Engineer: The target is a DUF2116 family Zn-ribbon domain-containing protein from Clostridiaceae.

Target sequence: MNKIYYCVDCKRIVSNNERCCYCNGNYLKEIVQGSPVNVIGTKQKGKVLKVEEDKVKLIVIDEAKNKLIKEYKIEQLKKSFIEKNTPK

Starting binder sequence: SLRRRLTRILIILLKKMIKKMKKAGVNEDVVDYLEGIYEVTDYAYQNREELDAKEILIGLNDIRDYLIEFNPQFLKDINEIISVVKKIIN

Predicted complex (target, then binder):
């Protein structure tokens, strides 16, 4: 299984763990099974099921509440951000 | 098999913890992450596919790091789940 990573700074997904080609950030974390992702430019969310070369199979829930398996290219996805509830 | 039995236990523990977290008002993004782990685990079980337990463990450790700081009452629950996942790896 191929590994993919996300840039902690911009949340874009890349196929290497050295440098983000979008923002030049060098803090990359592995995207694993179950990771929540968003489809860029849409409201669609999904959970990473499997990575195959340059494609990612997601478990997605459609508007009718059906669970579907859909394939996306890495560049179509962003890592969903965990927003911490810290006091400011 | 032992692996399949452990996976079913994992599913039960994940569902129970998610329900508790929702009732306690834990951050929805964190709950969503644990739900993602549940969904891929359940998918693997129902389809008799192998669970990538090492990848699951990485995600669980990320969730545990959050819980240590913000919801420490759930540490027992997440550690129990992590223990089961480690048994699946071995």
């Amino acid at each position: 299984m191929n590994k993919i990573y996300y840039c902690v700074d911009c949340k874009r997904i890349v196929s290497n763990n050295e440098r983000c080609c979008y923002c030049n950030g060098n803090y990359l974390k592995e995207i694993v099974q179950g990771s929540p992702v968003n489809v860029i430019g849409t409201k669609q969310k999904g959970k990473v099921l499997k990575v195959e070369e340059d494609k990612v199979k997601l478990i997605v829930i459609d508007e009718a509440k059906n669970k579907l398996i859909k394939e996306y290219k890495i560049e179509q996805l962003k890592k969903s951000f965990i927003e911490k509830n810290t006091p400011k | 098999s032992l692996r399949r039995r452990l996976t079913r236990i994992l599913i039960i523990l994940l569902k129970k913890m998610i329900k508790k977290m929702k009732k306690a008002g834990v951050n929805e993004d964190v709950v969503d992450y644990l739900e993602g782990i549940y969904e891929v685990t359940d998918y693997a079980y129902q389809n008799r596919e192998e669970l990538d337990a090492k990848e699951i463990l990485i995600g669980l450790n990320d969730i545990r790091d959050y819980l240590i700081e913000f919801n420490p009452q759930f540490l027992k629950d997440i550690n129990e789940i992590i223990s089961v996942v480690k048994k699946i790896i071995n």

Analyst: Every structure and binding outcome here is predicted, and none is measured.

Engineer: What does the replacement E55Q do in the binder's third helix?

Analyst: Predicted binding is stronger, and this mutant becomes the working design. Binder Glu55 sits near the target's Glu30, so neutral glutamine probably relieves a repulsion. It packs less against target Gln33 but keeps the hydrogen bond to that residue's backbone and the contact with target Val32.

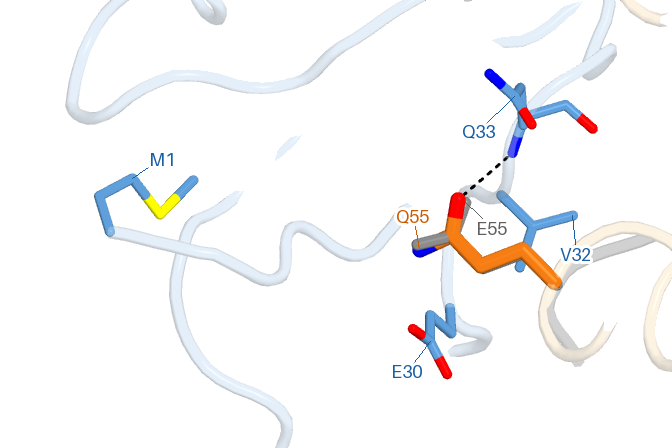
E55Q, with the old side chain gray, the new one orange, and target Met1, Glu30, Val32 and Gln33 blue. Throughout, dashed lines are the polar contacts of just the one model drawn; some don't hold up in repeat predictions, and the text doesn't count them.

Engineer: What about Q55R+D62E+F70E, all in that helix?

Analyst: The calculation disfavors it, so Gln55 stays. Arg55 forms a salt bridge with target Glu30 but also approaches the like-charged target Lys3. Glu62 loses the bridge Asp62 makes to target Lys29, and Glu70 rests against target Lys84 without Phe70's contact with target Asn85. Any of these could outweigh the new bridge.

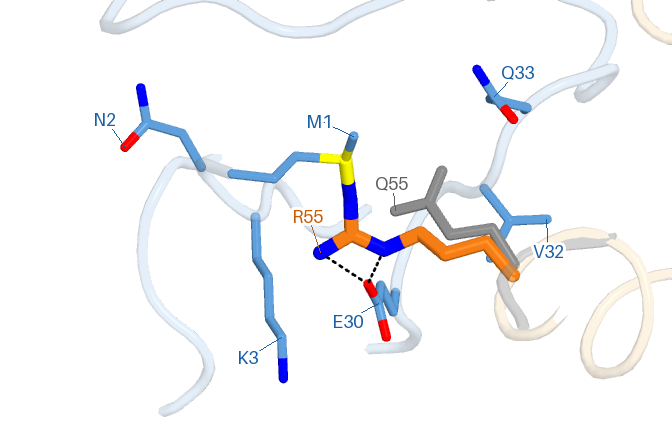
Q55R with target Met1, Lys3, Glu30, Val32 and Gln33.

Engineer: How does L14S fare in the first helix?

Analyst: Predicted binding is about the same, and Leu14 stays. Neither side chain holds a contact with the target. A salt bridge appears elsewhere, between binder Glu39 and target Lys47, without evident benefit.

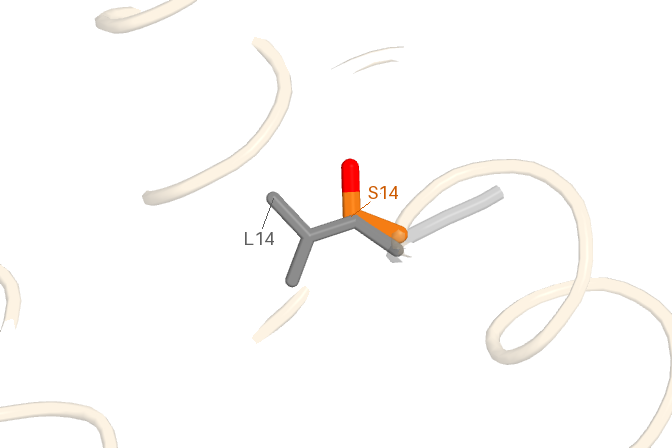
L14S, with no target residue near enough to draw.

Engineer: And L51K+I63V+D65P?

Analyst: The modelled interaction gets weaker, so it is set aside. In the binder's loop, Lys51 gains a hydrogen bond to target Gln33, but neighboring Asp52 loses its backbone bond to the same residue. Val63 gives up a faint contact with target Ile82. Position 65 makes no lasting contact, though proline, lacking a backbone amide hydrogen, may disturb the third helix.

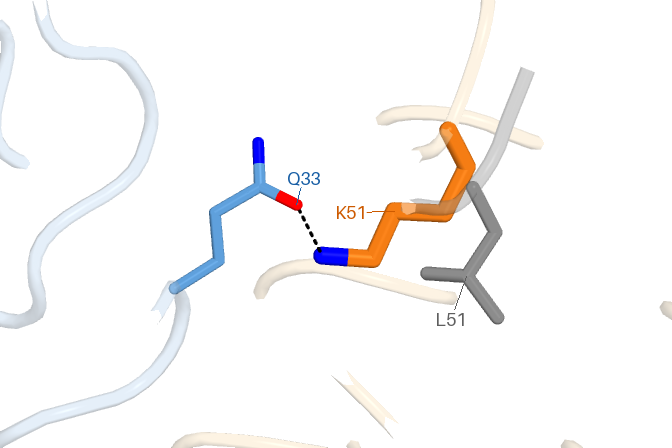
L51K beside target Gln33.

Engineer: What comes of I56Y+E69D+F70L in the third helix?

Analyst: This mutant is expected to be a weaker binder and is dropped. Tyr56 lies against target Gln33 as isoleucine does, and Asp69 turns a marginal contact with target Lys84 into a salt bridge. However, Leu70 loses target Asn85, and binder Val40 loses target Gly34. The lost packing may cost more than the bridge supplies.

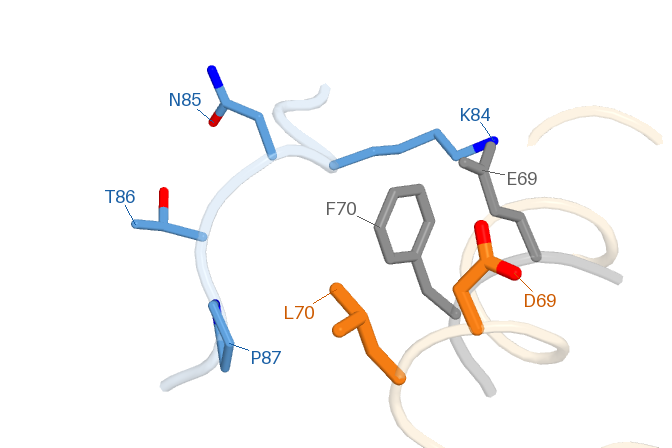
F70L and E69D with target Lys84, Asn85, Thr86 and Pro87.

Engineer: How about D32N+Y43R+Q55M?

Analyst: Predicted binding is far weaker, and nothing carries forward. The mutant has no reliable placement, so only the old contacts offer clues. Asn32 lacks the charge that pairs Asp32 with target Lys47. Arg43 puts a charge where Tyr43 covers the target's hydrophobic Leu49, Ile59 and Ile69, and Met55 lacks glutamine's amide for bonding to target Gln33. Each could contribute.

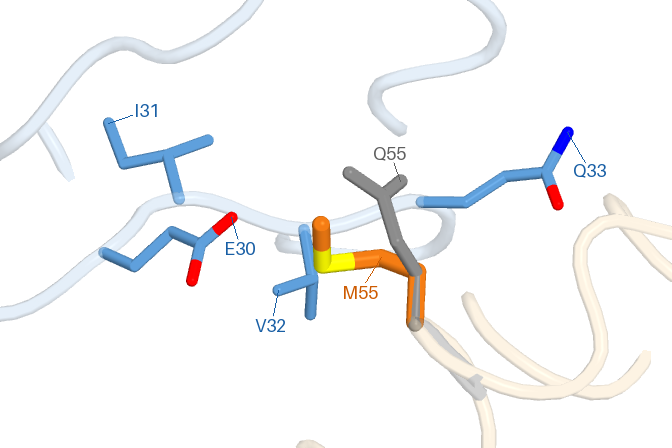
Q55M laid onto the earlier design's pose, with target Glu30, Ile31, Val32 and Gln33.

Engineer: What does D32Y+G36L+I37Y do in the second helix?

Analyst: It is strongly disfavored by the calculation and is discarded, with no dependable bound arrangement. Tyr32 cannot keep the salt bridge to target Lys47. Binder Gly36 and Ile37 both graze target Gly34, so larger side chains there may hold the helix away from the target.

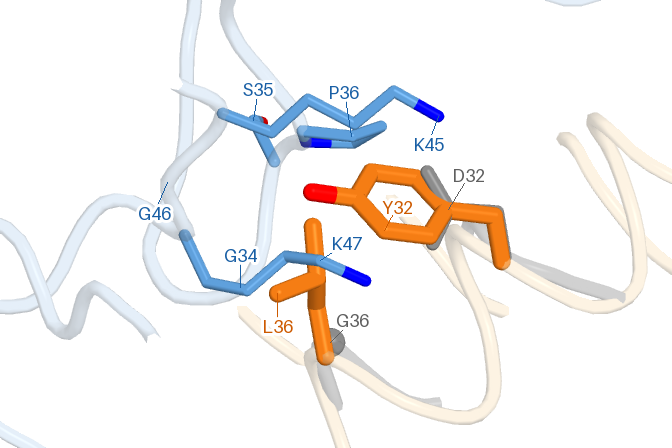
D32Y and G36L laid onto the earlier design's pose, with target Gly34, Pro36, Lys45 and Lys47.

Engineer: And E39D+V40S+Q55M?

Analyst: The modelled interaction gets much weaker, and the working design stands. The mutant's position on the target is uncertain. Binder Val40 normally nestles against target Gln33, Gly34 and Leu49, which small, polar serine may do poorly. Glu39 only brushes target Ile59 and Lys67, while Met55 again removes a hydrogen-bonding side chain. Their shares cannot be separated.

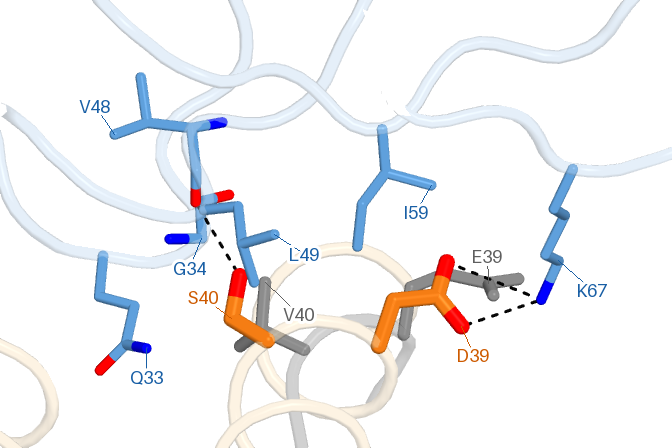
V40S and E39D with target Gln33, Gly34, Leu49, Ile59 and Lys67.

Engineer: What about T41S alone?

Analyst: The calculation has no real preference, so Thr41 remains. Although next to Val40 in the binder's second helix, this position makes no consistent target contact with either side chain.

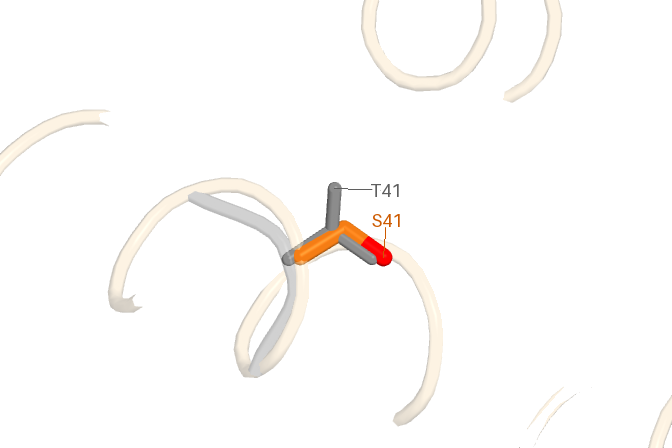
T41S, with no target residue within drawing distance.

Engineer: And G36E alone?

Analyst: It is predicted to destabilize the complex severely, and Gly36 stays. No trustworthy pose emerges. Binder Gly36 skims target Gly34 and Lys47, and although glutamate could in principle pair with that lysine, there may be no room for it. Crowding would also fit the earlier mutant containing Leu36.

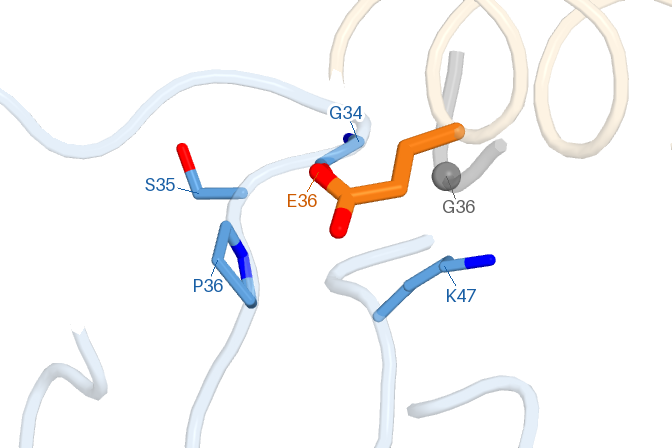
G36E with target Gly34, Ser35, Pro36 and Lys47.

Engineer: How does T7I+Y33S+N61L turn out?

Analyst: It is favored by the calculation and becomes the working design. Binder Tyr33 lies against target Pro36 and Ile82, whereas Ser33 only grazes target Gly34 and Pro36. Binder Asp32 now meets that proline while losing its backbone hydrogen bond to target Lys47, and binder Glu39 gains a bridge to that lysine. Removing the ring may let the second helix settle differently. Positions 7 and 61 have no lasting target contacts, but could act through the fold, so no single replacement earns the credit.

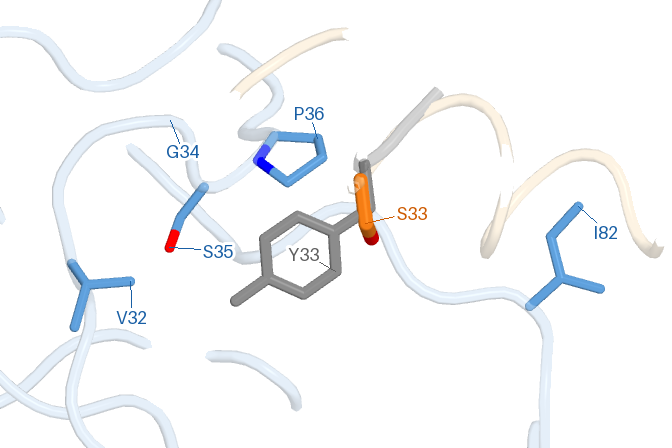
Y33S with target Val32, Gly34, Ser35, Pro36 and Ile82.

Engineer: What does N79D do in the fourth helix?

Analyst: The modelled interaction is essentially unchanged, and Asn79 is kept. Neither residue steadily engages the target, so the added charge has no apparent partner there.

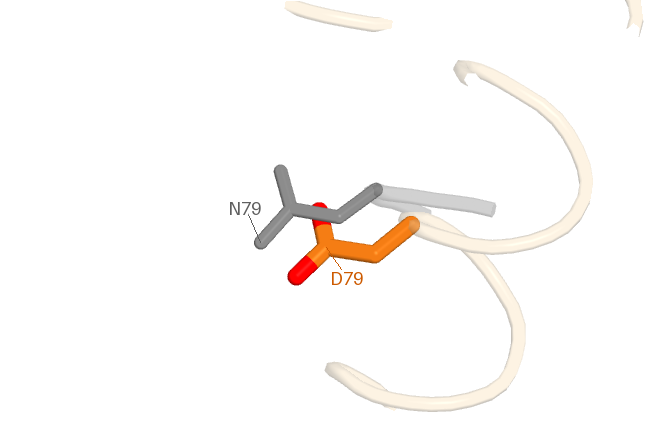
N79D, with no target residue close enough to show.

Engineer: What about M17L+D52L+D65Y?

Analyst: This mutant is expected to be a stronger binder, and all three replacements join the working design. In the loop, Leu52 keeps the backbone hydrogen bond to target Gln33 and adds packing against it, and binder Ile56 also gains contact there. A snugger fit around that glutamine is a plausible cause. Positions 17 and 65 make no persistent target contact before or after, though their effects are not isolated.

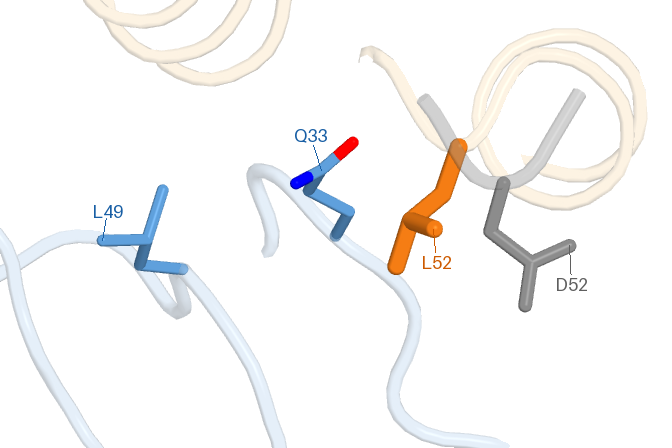
D52L with target Gln33 and Leu49.

Engineer: And D42E in the second helix?

Analyst: Predicted binding holds about level, so Asp42 stays. Both acids form a salt bridge with target Lys67, whose flexible side chain probably accommodates either length.

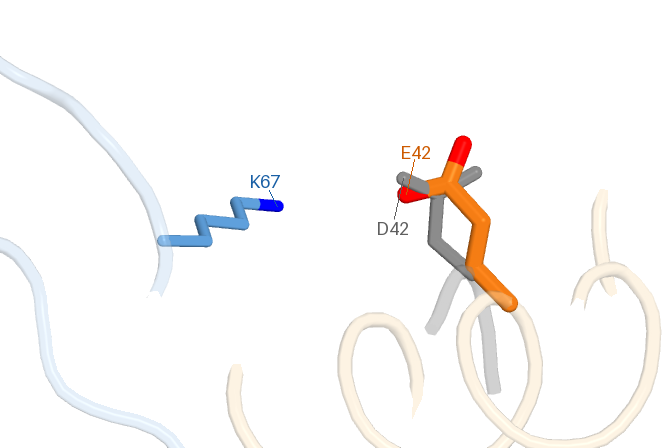
D42E beside target Lys67.

Engineer: How does N27S+D29N+D32W fare?

Analyst: The calculation heavily disfavors it, and it is dropped. Ser27 loses the binder loop's hydrogen bond to target Asn85. Asn29 keeps Asp29's contacts with target Phe81 and Ile82 and adds target Asn85 and Pro87. Trp32 spreads across target Pro36, Lys45, Lys47 and Ser80 through Ile82, but forfeits the Lys47 salt bridge. Removing two acids near a lysine-rich surface may cost more than the broader contact returns.

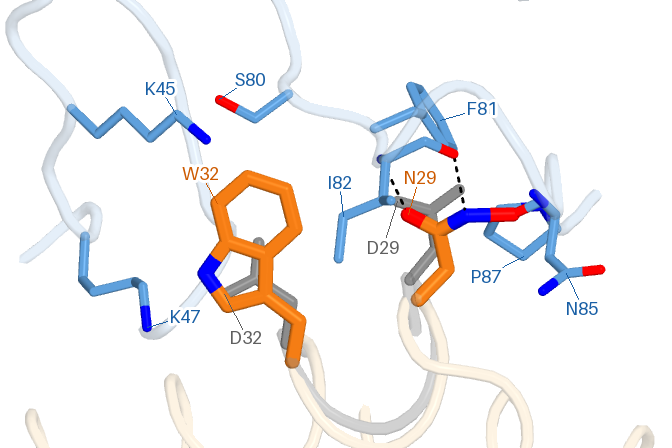
D32W and D29N with target Lys45, Lys47, Phe81, Ile82, Asn85 and Pro87.

Engineer: What does E39D do by itself?

Analyst: It is predicted to leave the complex about as stable, and Glu39 remains. Asp39 keeps the bridge to target Lys47 and adds one to target Lys67, to no clear advantage. This points toward V40S or Q55M in the earlier combination, although the working design has changed since then.

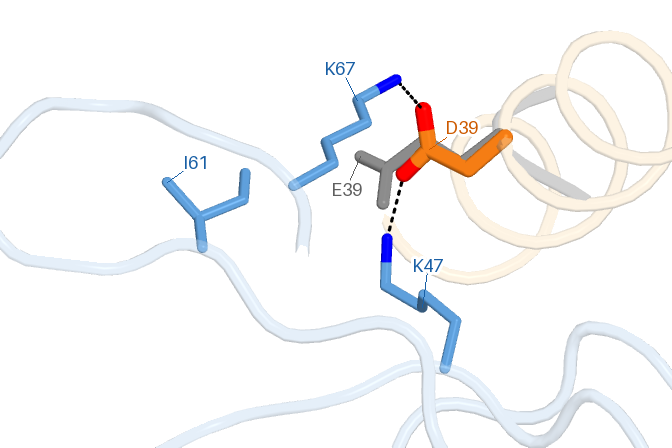
E39D with target Lys47, Ile61 and Lys67.

Engineer: And D29M+Y43F+L51H?

Analyst: It is expected to be a much weaker binder and is not kept. Without a credible bound structure, the cause is unclear. Met29 may lose Asp29's hydrogen bond to the backbone of target Ile82. Phe43 retains a ring for the target's hydrophobic patch but lacks the hydroxyl, and His51 replaces a leucine that only brushes target Gln33.

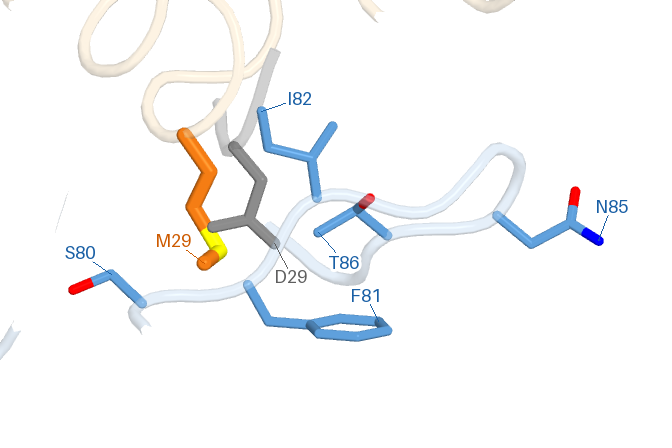
D29M with target Ser80, Phe81, Ile82, Asn85 and Thr86.

Engineer: What about Q55S?

Analyst: Predicted binding scarcely changes, so Gln55 stays. Serine gives up packing against target Val32 and Gln33 but preserves the hydrogen bond to the latter's backbone. A neutral hydrogen-bonding group seems to matter more here than size.

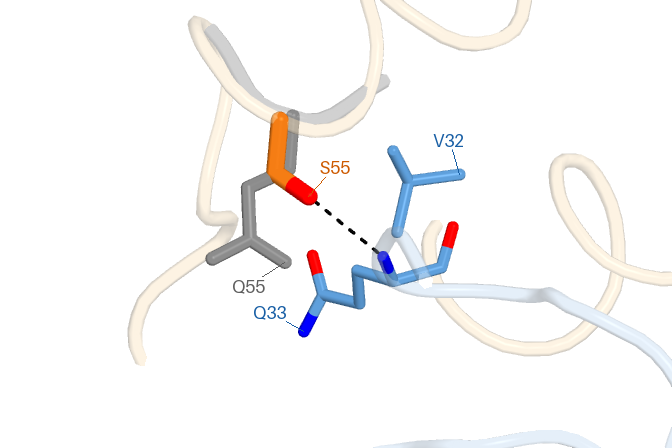
Q55S with target Val32 and Gln33.

Engineer: Which design comes out best overall?

Analyst: The working design carrying T7I+M17L+Y33S+D52L+E55Q+N61L+D65Y. Its predicted binding is far stronger than the starting binder's, and its interface is modelled with confidence.

Final sequence: SLRRRLIRILIILLKKLIKKMKKAGVNEDVVDSLEGIYEVTDYAYQNREELLAKQILIGLLDIRYYLIEFNPQFLKDINEIISVVKKIIN

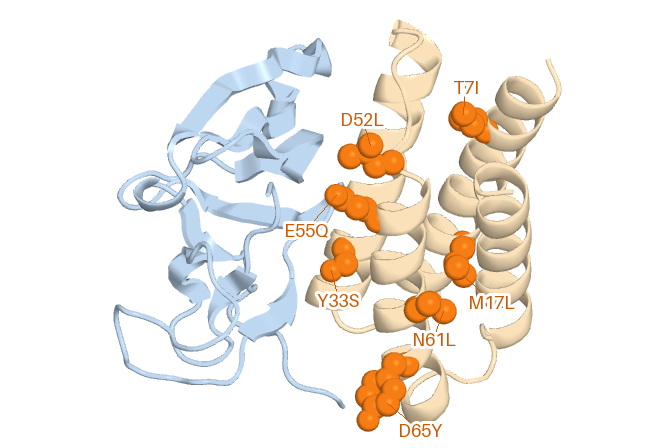
The final complex, with the target pale blue, the binder pale orange, and side chains that differ from the start as orange spheres.

Engineer: What does this target want from a binder?

Analyst: The predictions favor a second helix that sets hydrophobic Val40 and aromatic Tyr43 against the target's strands around Leu49 and Ile59, with Tyr43 also reaching target Ile69. They favor glycine at binder position 36, and small Ser33 belongs to a favored combination. Acids line this helix: binder Asp32 and Glu39 pair with target Lys47, and binder Asp42 with target Lys67. Either acid serves at 39 or 42.

Around target Val32 and Gln33, the favored binder offers nonpolar Leu52, Ile56 and Ile58, plus a neutral hydrogen-bonding residue at 55. Binder Asp62 pairs with target Lys29, while binder Asn27, Glu28, Asp29 and Phe70 hold the target's loop from Phe81 to Pro87.

The predictions argue against glutamate at binder positions 36 and 55. Less certainly, because the replacements come in groups, they argue against removing the acids at 29 and 32, making 40 polar, replacing Tyr43 or putting proline in the third helix. An extra salt bridge or wider contact does not reliably strengthen predicted binding, especially when existing interactions are lost along the way.